# Fitting a nanobody to an Imm8 family immunity protein

A histidine on a β-strand marks this site on an Imm8 family immunity protein from Streptosporangiaceae. Neighbouring strands mix hydrophobic and polar side chains, and the loops add several acidic ones.

Target sequence: MRAEVKGFHSPDLAWGMEIPSGDCFGIVLQIFIGPIGGDGEESFDVLICTPDYLQKQVRESGIVDGRHHLIIDTFDHQKIEYYIQKRVASIESETWDRLAEKLGRIGLWEYEDYED

Starting nanobody: QVQLVESGGGSVQAGGSLRLSCAASGKLFSNYIVGWFRQAPGKEREGVAALKLSDGKTYYADSVKGRFTVSLDNAKNTVYLQMNSLKPEDTALYYCAAYERPSGGGQPFRIKYYWGQGTQVTVSA

The two are predicted to dock like this:
């Protein structure tokens, strides 16, 4: 089973329509990923940030766990999307749940650590 | 918790107008983006228009610039999409979206993204 990106959204940026100003920013990107050619999608979230933003976080909290951070120099929607799509395409598993667990290496899966 | 109710969809002839409404039952936070999205059959969901609540700036996909206008009525807690000069290519299921960050949640950037049910817009030639 392989996955594909179904869409990109952000609560912090008009994704595909806006470029962040300055060299110190952090934005959340929601990546909707589902089975290739199939219906349905689940969210995998990343923080896209600059090194200066990350340094600011470290100074304020002392320690940043760095998980699901995508650290960039120059903001470019096409490069970010291509990188994520390439990472998603490189992952394969037998079931959706196992595939989604691996996709959790790319972004915070909405069902990570979910118990029924 | 935020609930979204979309309305105002329907069928119109090319060149016509529709106004979509997205009524929110929860508070829209001033540092967030509220957006309209659309999905046609067999296509990826695409952003159409966005309103950044922090500064009131609006953003539009190139395909709708000059024809669509997004706005917010704070008193009614409702986001609108005014669609003018409609084309058959605008035929899609239109969604609005909002989100929240759970109190005391896990990751600092964890959010929940809520979609409305969508409202169908059909534009005939």

All structures and binding effects here are computed, not measured. Each trial mutates the template, the best design so far. Residues marked "target" belong to the immunity protein; all others belong to the nanobody's framework or its binding loops, CDR1 to CDR3.

## Trial 1

Does Y99R + Q107L, both in CDR3, tend to improve or spoil binding? It is predicted to spoil it, so the template stays. Y99 rests on target P11 and Q107 on target L108, but the variant cannot be placed reliably. A charged arginine may suit the proline less than an aromatic ring does, though either mutation could be responsible.

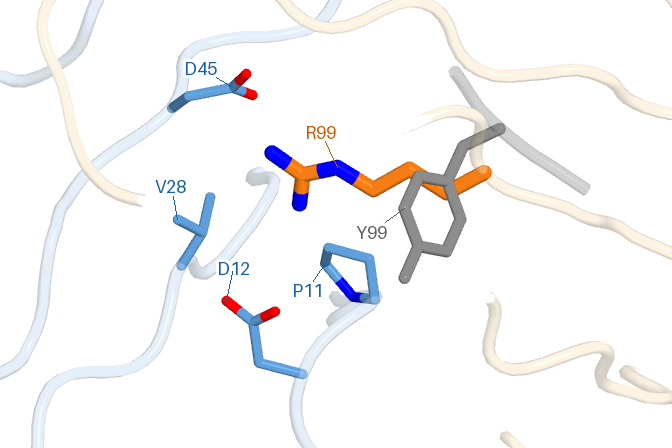
Y99R, with the old side chain gray, the new one orange, and target P11, D12, V28 and D45 blue. Here and below, any dashes link polar atoms that lie close in one sampled model; the text counts only contacts that most of the models share.

## Trial 2

Would G106D + I111F bind more weakly than the template, or more strongly? More strongly, by prediction, and both CDR3 mutations are kept. Position 106 makes no lasting contact either way. F111 retains the isoleucine's contacts with target P11 and V28 and adds target D45. The larger ring may fill the space better, but its contribution is not isolated.

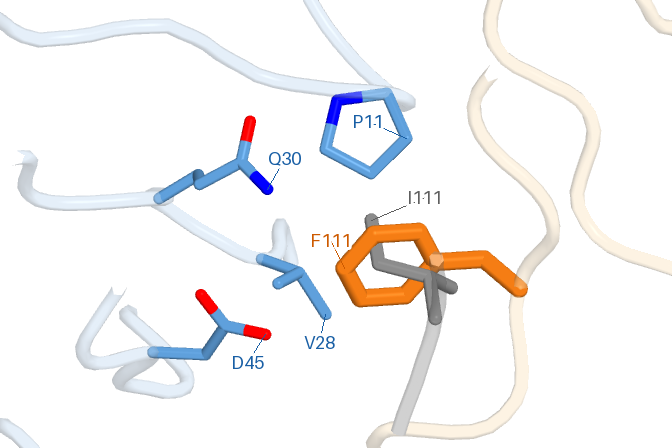
I111F beside target P11, V28, Q30 and D45.

## Trial 3

Is A50Q + Y99F + F111Y neutral for binding? No, it is computed to be detrimental and is dropped. In CDR2, Q50 presses on target A14 and M17, which alanine only grazes. Y111 gains a hydrogen bond to target D12 but leaves target D45, while F99 loses target S10. New contacts do not guarantee a better interface.

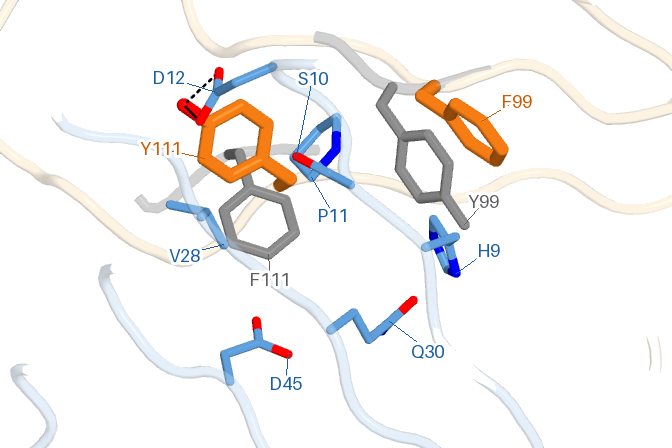
F111Y and Y99F among target H9, S10, P11, D12 and D45.

## Trial 4

What happens to binding with F29G? Predicted binding rises sharply, and the variant becomes the template. Neither residue at this CDR1 position has a steady target contact, so its contacts do not explain the gain. Glycine might let the loop settle differently.

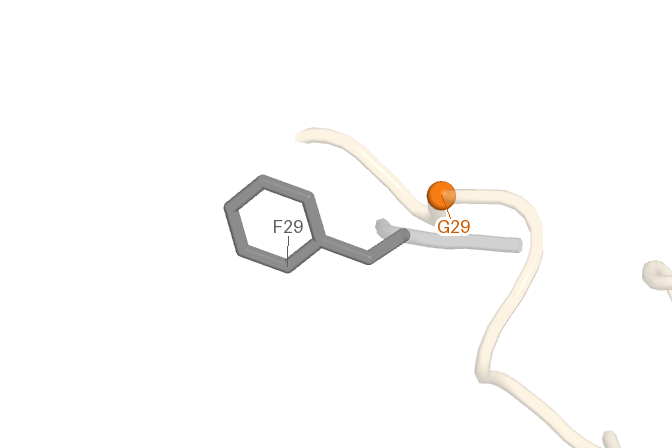
F29G, with no target residue close enough to draw.

## Trial 5

With I33V + Y99A + F111V, would the nanobody hold on more firmly? No, far less firmly in the model, so the template stands. In CDR1, position 33 moves from target D12 to P11. A99 loses target S10 and the hydrogen bond to target Q30, and V111 no longer reaches target Q30 or D45. Shrinking all three side chains may leave the interface underfilled.

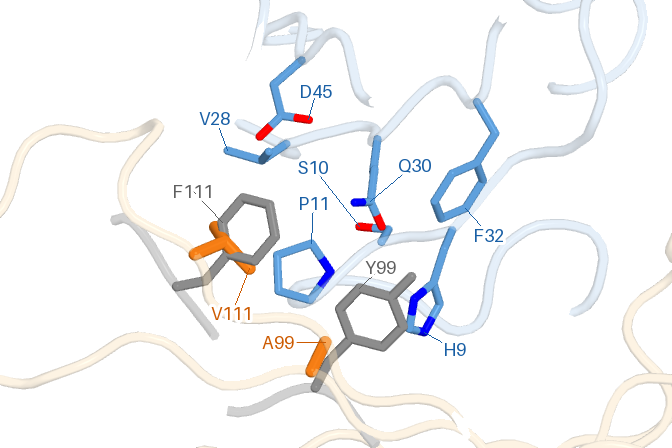
Y99A and F111V near target H9, S10, P11, Q30 and D45.

## Trial 6

Does I33T + Y113L help or harm binding? It is predicted to do neither and is not adopted. T33 lets go of target D12, while position 113 in CDR3 trades target Q30 and F32 for target H9. Elsewhere, R45 loses target H9 and E44 gains target K6, so gains and losses may cancel.

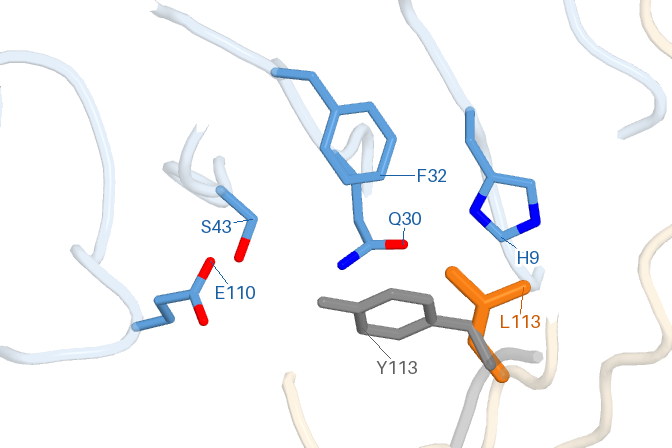
Y113L beside target H9, Q30 and F32.

## Trial 7

Would Y59K + P108L + F109L be a weaker binder or a stronger one? Much weaker is the prediction, and it is discarded. In the template, Y59 of CDR2 lies against target A14 and E18. In CDR3, P108 meets target L47, and F109 nestles among target V28, D45, V46, L47 and L108. The variant has no dependable bound structure, so the loss cannot be traced to one contact.

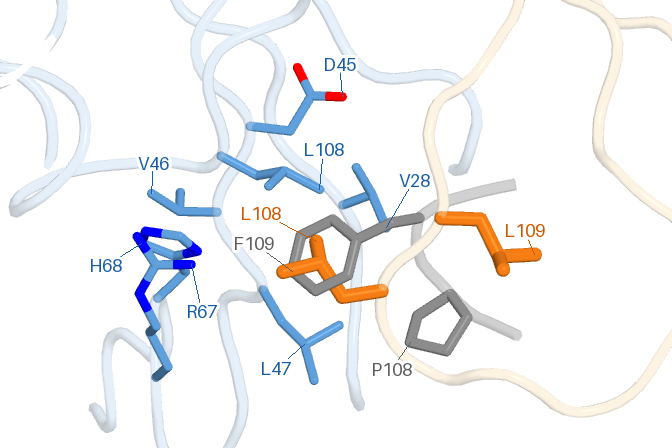
F109L and P108L near target V28, V46, L47 and L108.

## Trial 8

Is I33T + F111V a neutral change? No, modelled binding suffers greatly, and the template stays. T33 leaves target D12 and only brushes target P11. V111 keeps target P11 and V28 but loses target Q30 and D45. Since I33T was tolerated in trial 6, suspicion falls on the short valine, although neither mutation is tested alone.

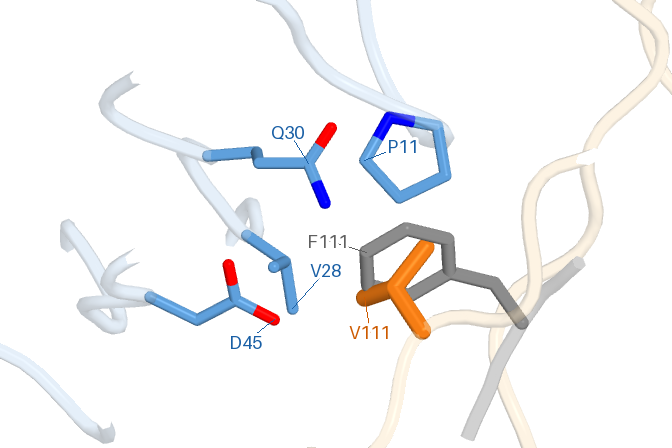
F111V facing target P11, V28, Q30 and D45.

## Trial 9

How does binding respond to Y59W + F109D? It is expected to fall steeply, so neither is kept. No reliable complex shows what replaces the contacts of the original rings. Aspartate would bring a negative charge into a largely hydrophobic patch beside target D45, a plausible penalty, though the bulkier W59 may contribute.

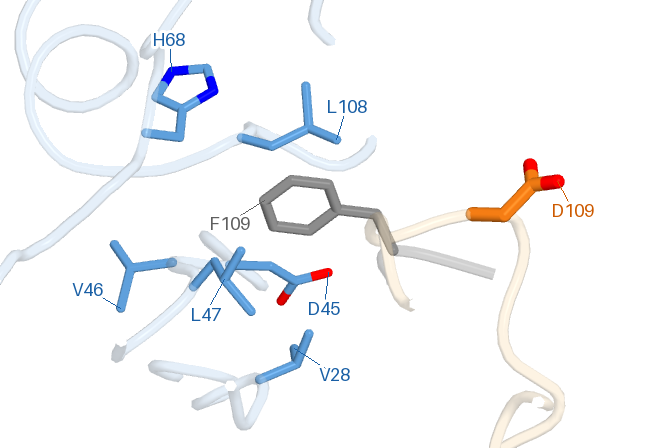
F109D, laid onto the template's pose, near target D45, V46, L47 and L108.

## Trial 10

Would P108Y + F109K + Y113Q give a firmer grip? No, the predicted grip is far looser, and the variant is dropped. Y108 keeps target L47 and hydrogen-bonds to target H68 and the backbone of target D45. Q113 forms a hydrogen bond with target Q30. K109, however, leaves the phenylalanine's patch and merely skims target L108. The added polar bonds apparently cannot replace that hydrophobic burial.

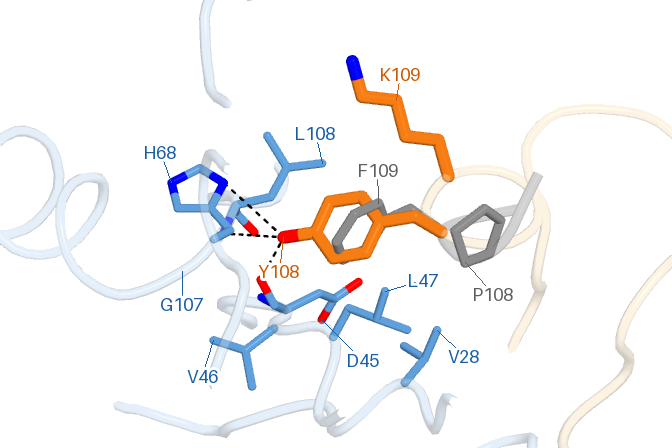
P108Y and F109K among target D45, L47, H68 and L108.

## Trial 11

Does A50Q + P108Q + F109M improve binding or spoil it? It spoils computed binding badly and is set aside. Q50 leans on target A14, Q108 gives up target L47, and M109 keeps the ring's partners except target V28. Even a hydrophobic residue at 109 may be no substitute for the ring, but the accompanying mutations cloud that reading.

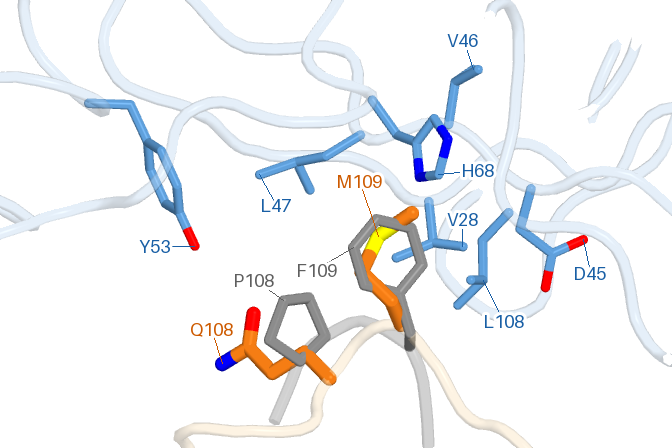
F109M and P108Q near target V28, V46, L47 and L108.

## Trial 12

Would P108E bind more weakly or more strongly than the template? Far more weakly, by prediction, so proline stays. Glutamate loses target L47 and finds no steady partner, while F109 loses target D45 and R45 loses target H9. Proline may both supply a nonpolar contact and stiffen the loop that presents F109.

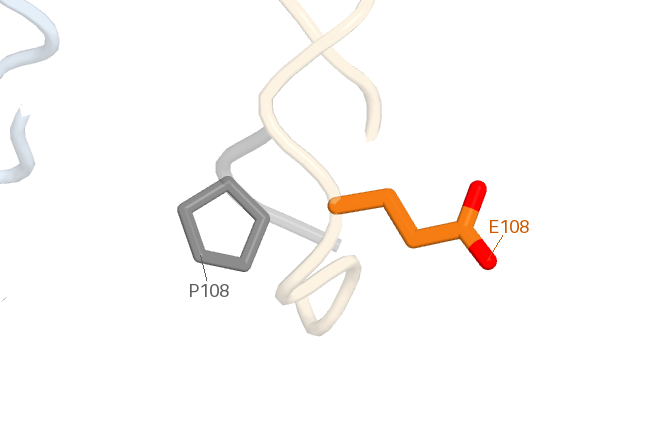
P108E, with the old binder laid onto the new pose and no target residue close enough to draw.

## Trial 13

Is Y99V neutral as far as binding goes? No, it is predicted to be detrimental, and the template is unchanged. Valine still touches target H9 and P11, but loses target S10 and has no hydroxyl to bond with target Q30. R45 also parts from target H9. These losses seem to outweigh a new contact between W115 and target F32.

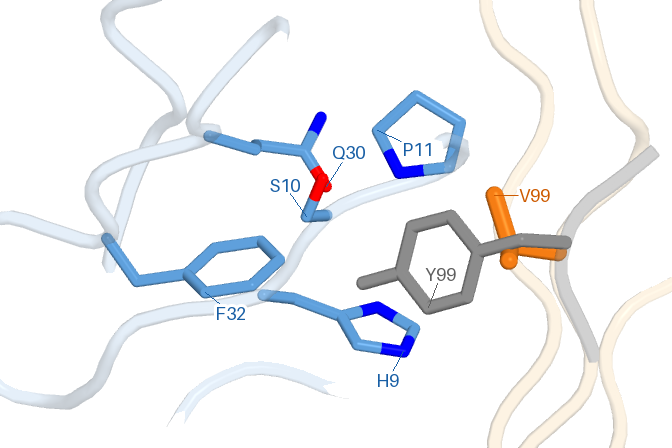
Y99V beside target H9, S10, P11 and Q30.

## Trial 14

What happens to binding with I33T + Y99V + Y113L? It goes up in the model, and all three enter the template. T33 leaves target D12, and V99 again keeps only target H9 and P11. L113 now touches both target H9 and F32, whereas in trial 6 it reached only the histidine.

A neutral pair and an unfavourable single mutation thus combine into a predicted gain. Perhaps the smaller V99 leaves room for L113 to settle against the target's strands.

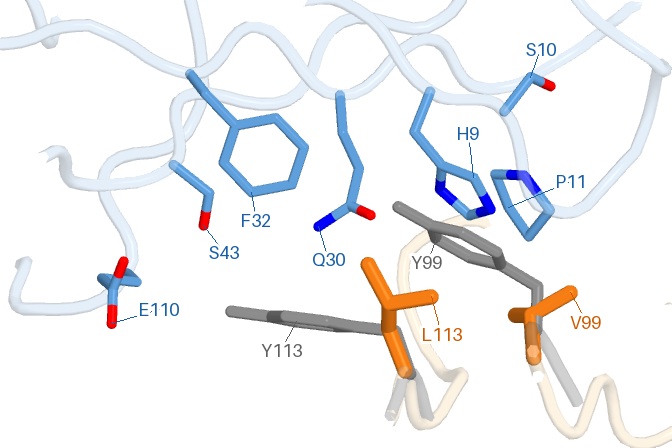
Y99V and Y113L among target H9, P11, Q30 and F32.

## Trial 15

With Y59W + V99H + F111M, would the nanobody hold the target more tightly? No, it is expected to hold far less tightly, and none is kept. In the template, Y59 covers target A14, M17 and E18, while V99 and F111 both touch target P11. The variant's placement is too uncertain to assign a cause.

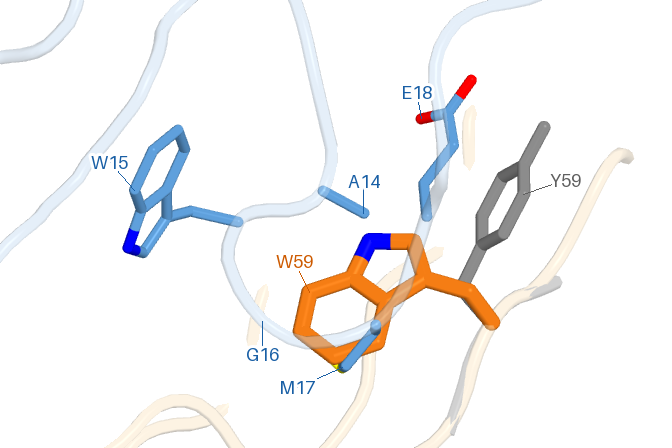
Y59W, laid onto the template's pose, beside target A14, M17 and E18.

## Trial 16

Does A50P + L113M tend to help or hurt? It hurts predicted binding severely and is rejected. P50 sits closer than alanine to target A14 and M17, but M113 loses target F32, R101 loses target P11, and the nanobody shifts on the site. Proline may strain the backbone, or methionine may fit less well than the branched leucine.

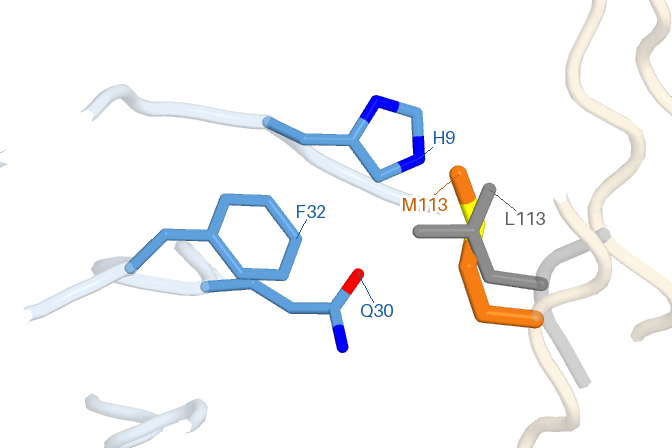
L113M near target H9, Q30 and F32.

## Trial 17

Would F111Y bind more weakly or more strongly? Probably neither: the predictions are roughly equal, and F111 stays. Tyrosine keeps target P11, loses target V28 and hydrogen-bonds to target Q30 and D45. Those bonds may only repay the lost packing and the cost of stripping water from the hydroxyl.

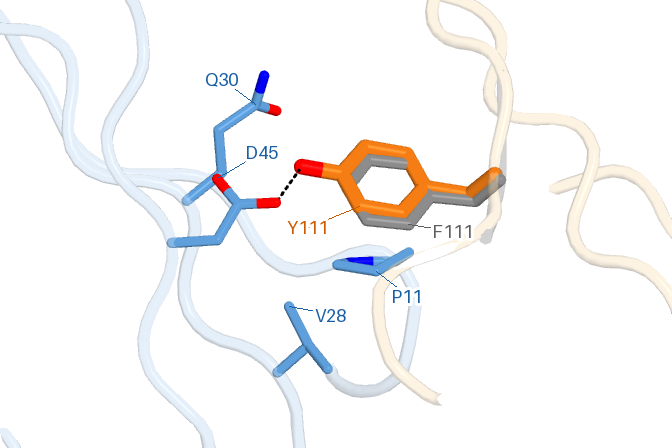
F111Y facing target P11, V28, Q30 and D45.

## The resulting design

The best design comes from trial 14 and carries F29G + I33T + Y99V + G106D + I111F + Y113L. Its predicted binding is far better than that of the start.

Final sequence: QVQLVESGGGSVQAGGSLRLSCAASGKLGSNYTVGWFRQAPGKEREGVAALKLSDGKTYYADSVKGRFTVSLDNAKNTVYLQMNSLKPEDTALYYCAAVERPSGGDQPFRFKLYWGQGTQVTVSA

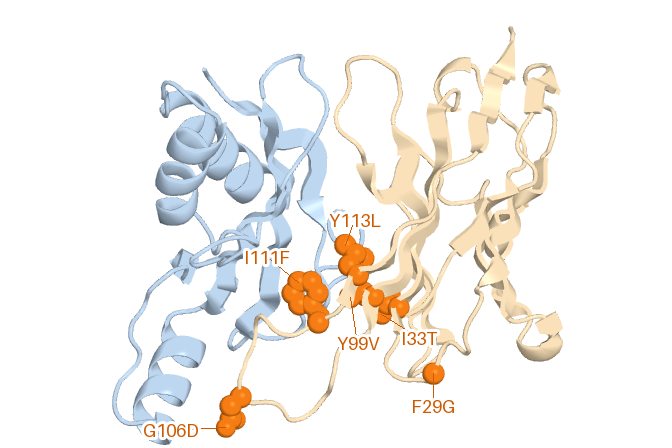
The final complex, with the target pale blue, the nanobody pale orange and side chains that differ from the start as orange spheres.

## What this target wants from a binder

The predictions favour a hydrophobic CDR3 face laid across the target's strands. They prefer proline at 108 and phenylalanine at 109, which covers target V28, V46, L47 and L108. Position 111 suits phenylalanine or tyrosine against target P11 and Q30. Around target H9 and F32, the aliphatic V99 and L113 are favoured together, in the company of T33. Glycine at 29 helps greatly without a steady contact.

Charge pairs complete the modelled interface, though no trial tests them: R45 with target E41, K52 with target E18, and R101 with target D12. Y59 rests on the loop around target M17, and W115 on target F32.

The predictions argue against glutamate at 108 and against Y99V alone. Every variant that replaces A50, Y59 or F109, or removes the ring at 111, also fares worse, although always alongside other mutations. Extra hydrogen bonds appear to be no substitute for close hydrophobic packing here.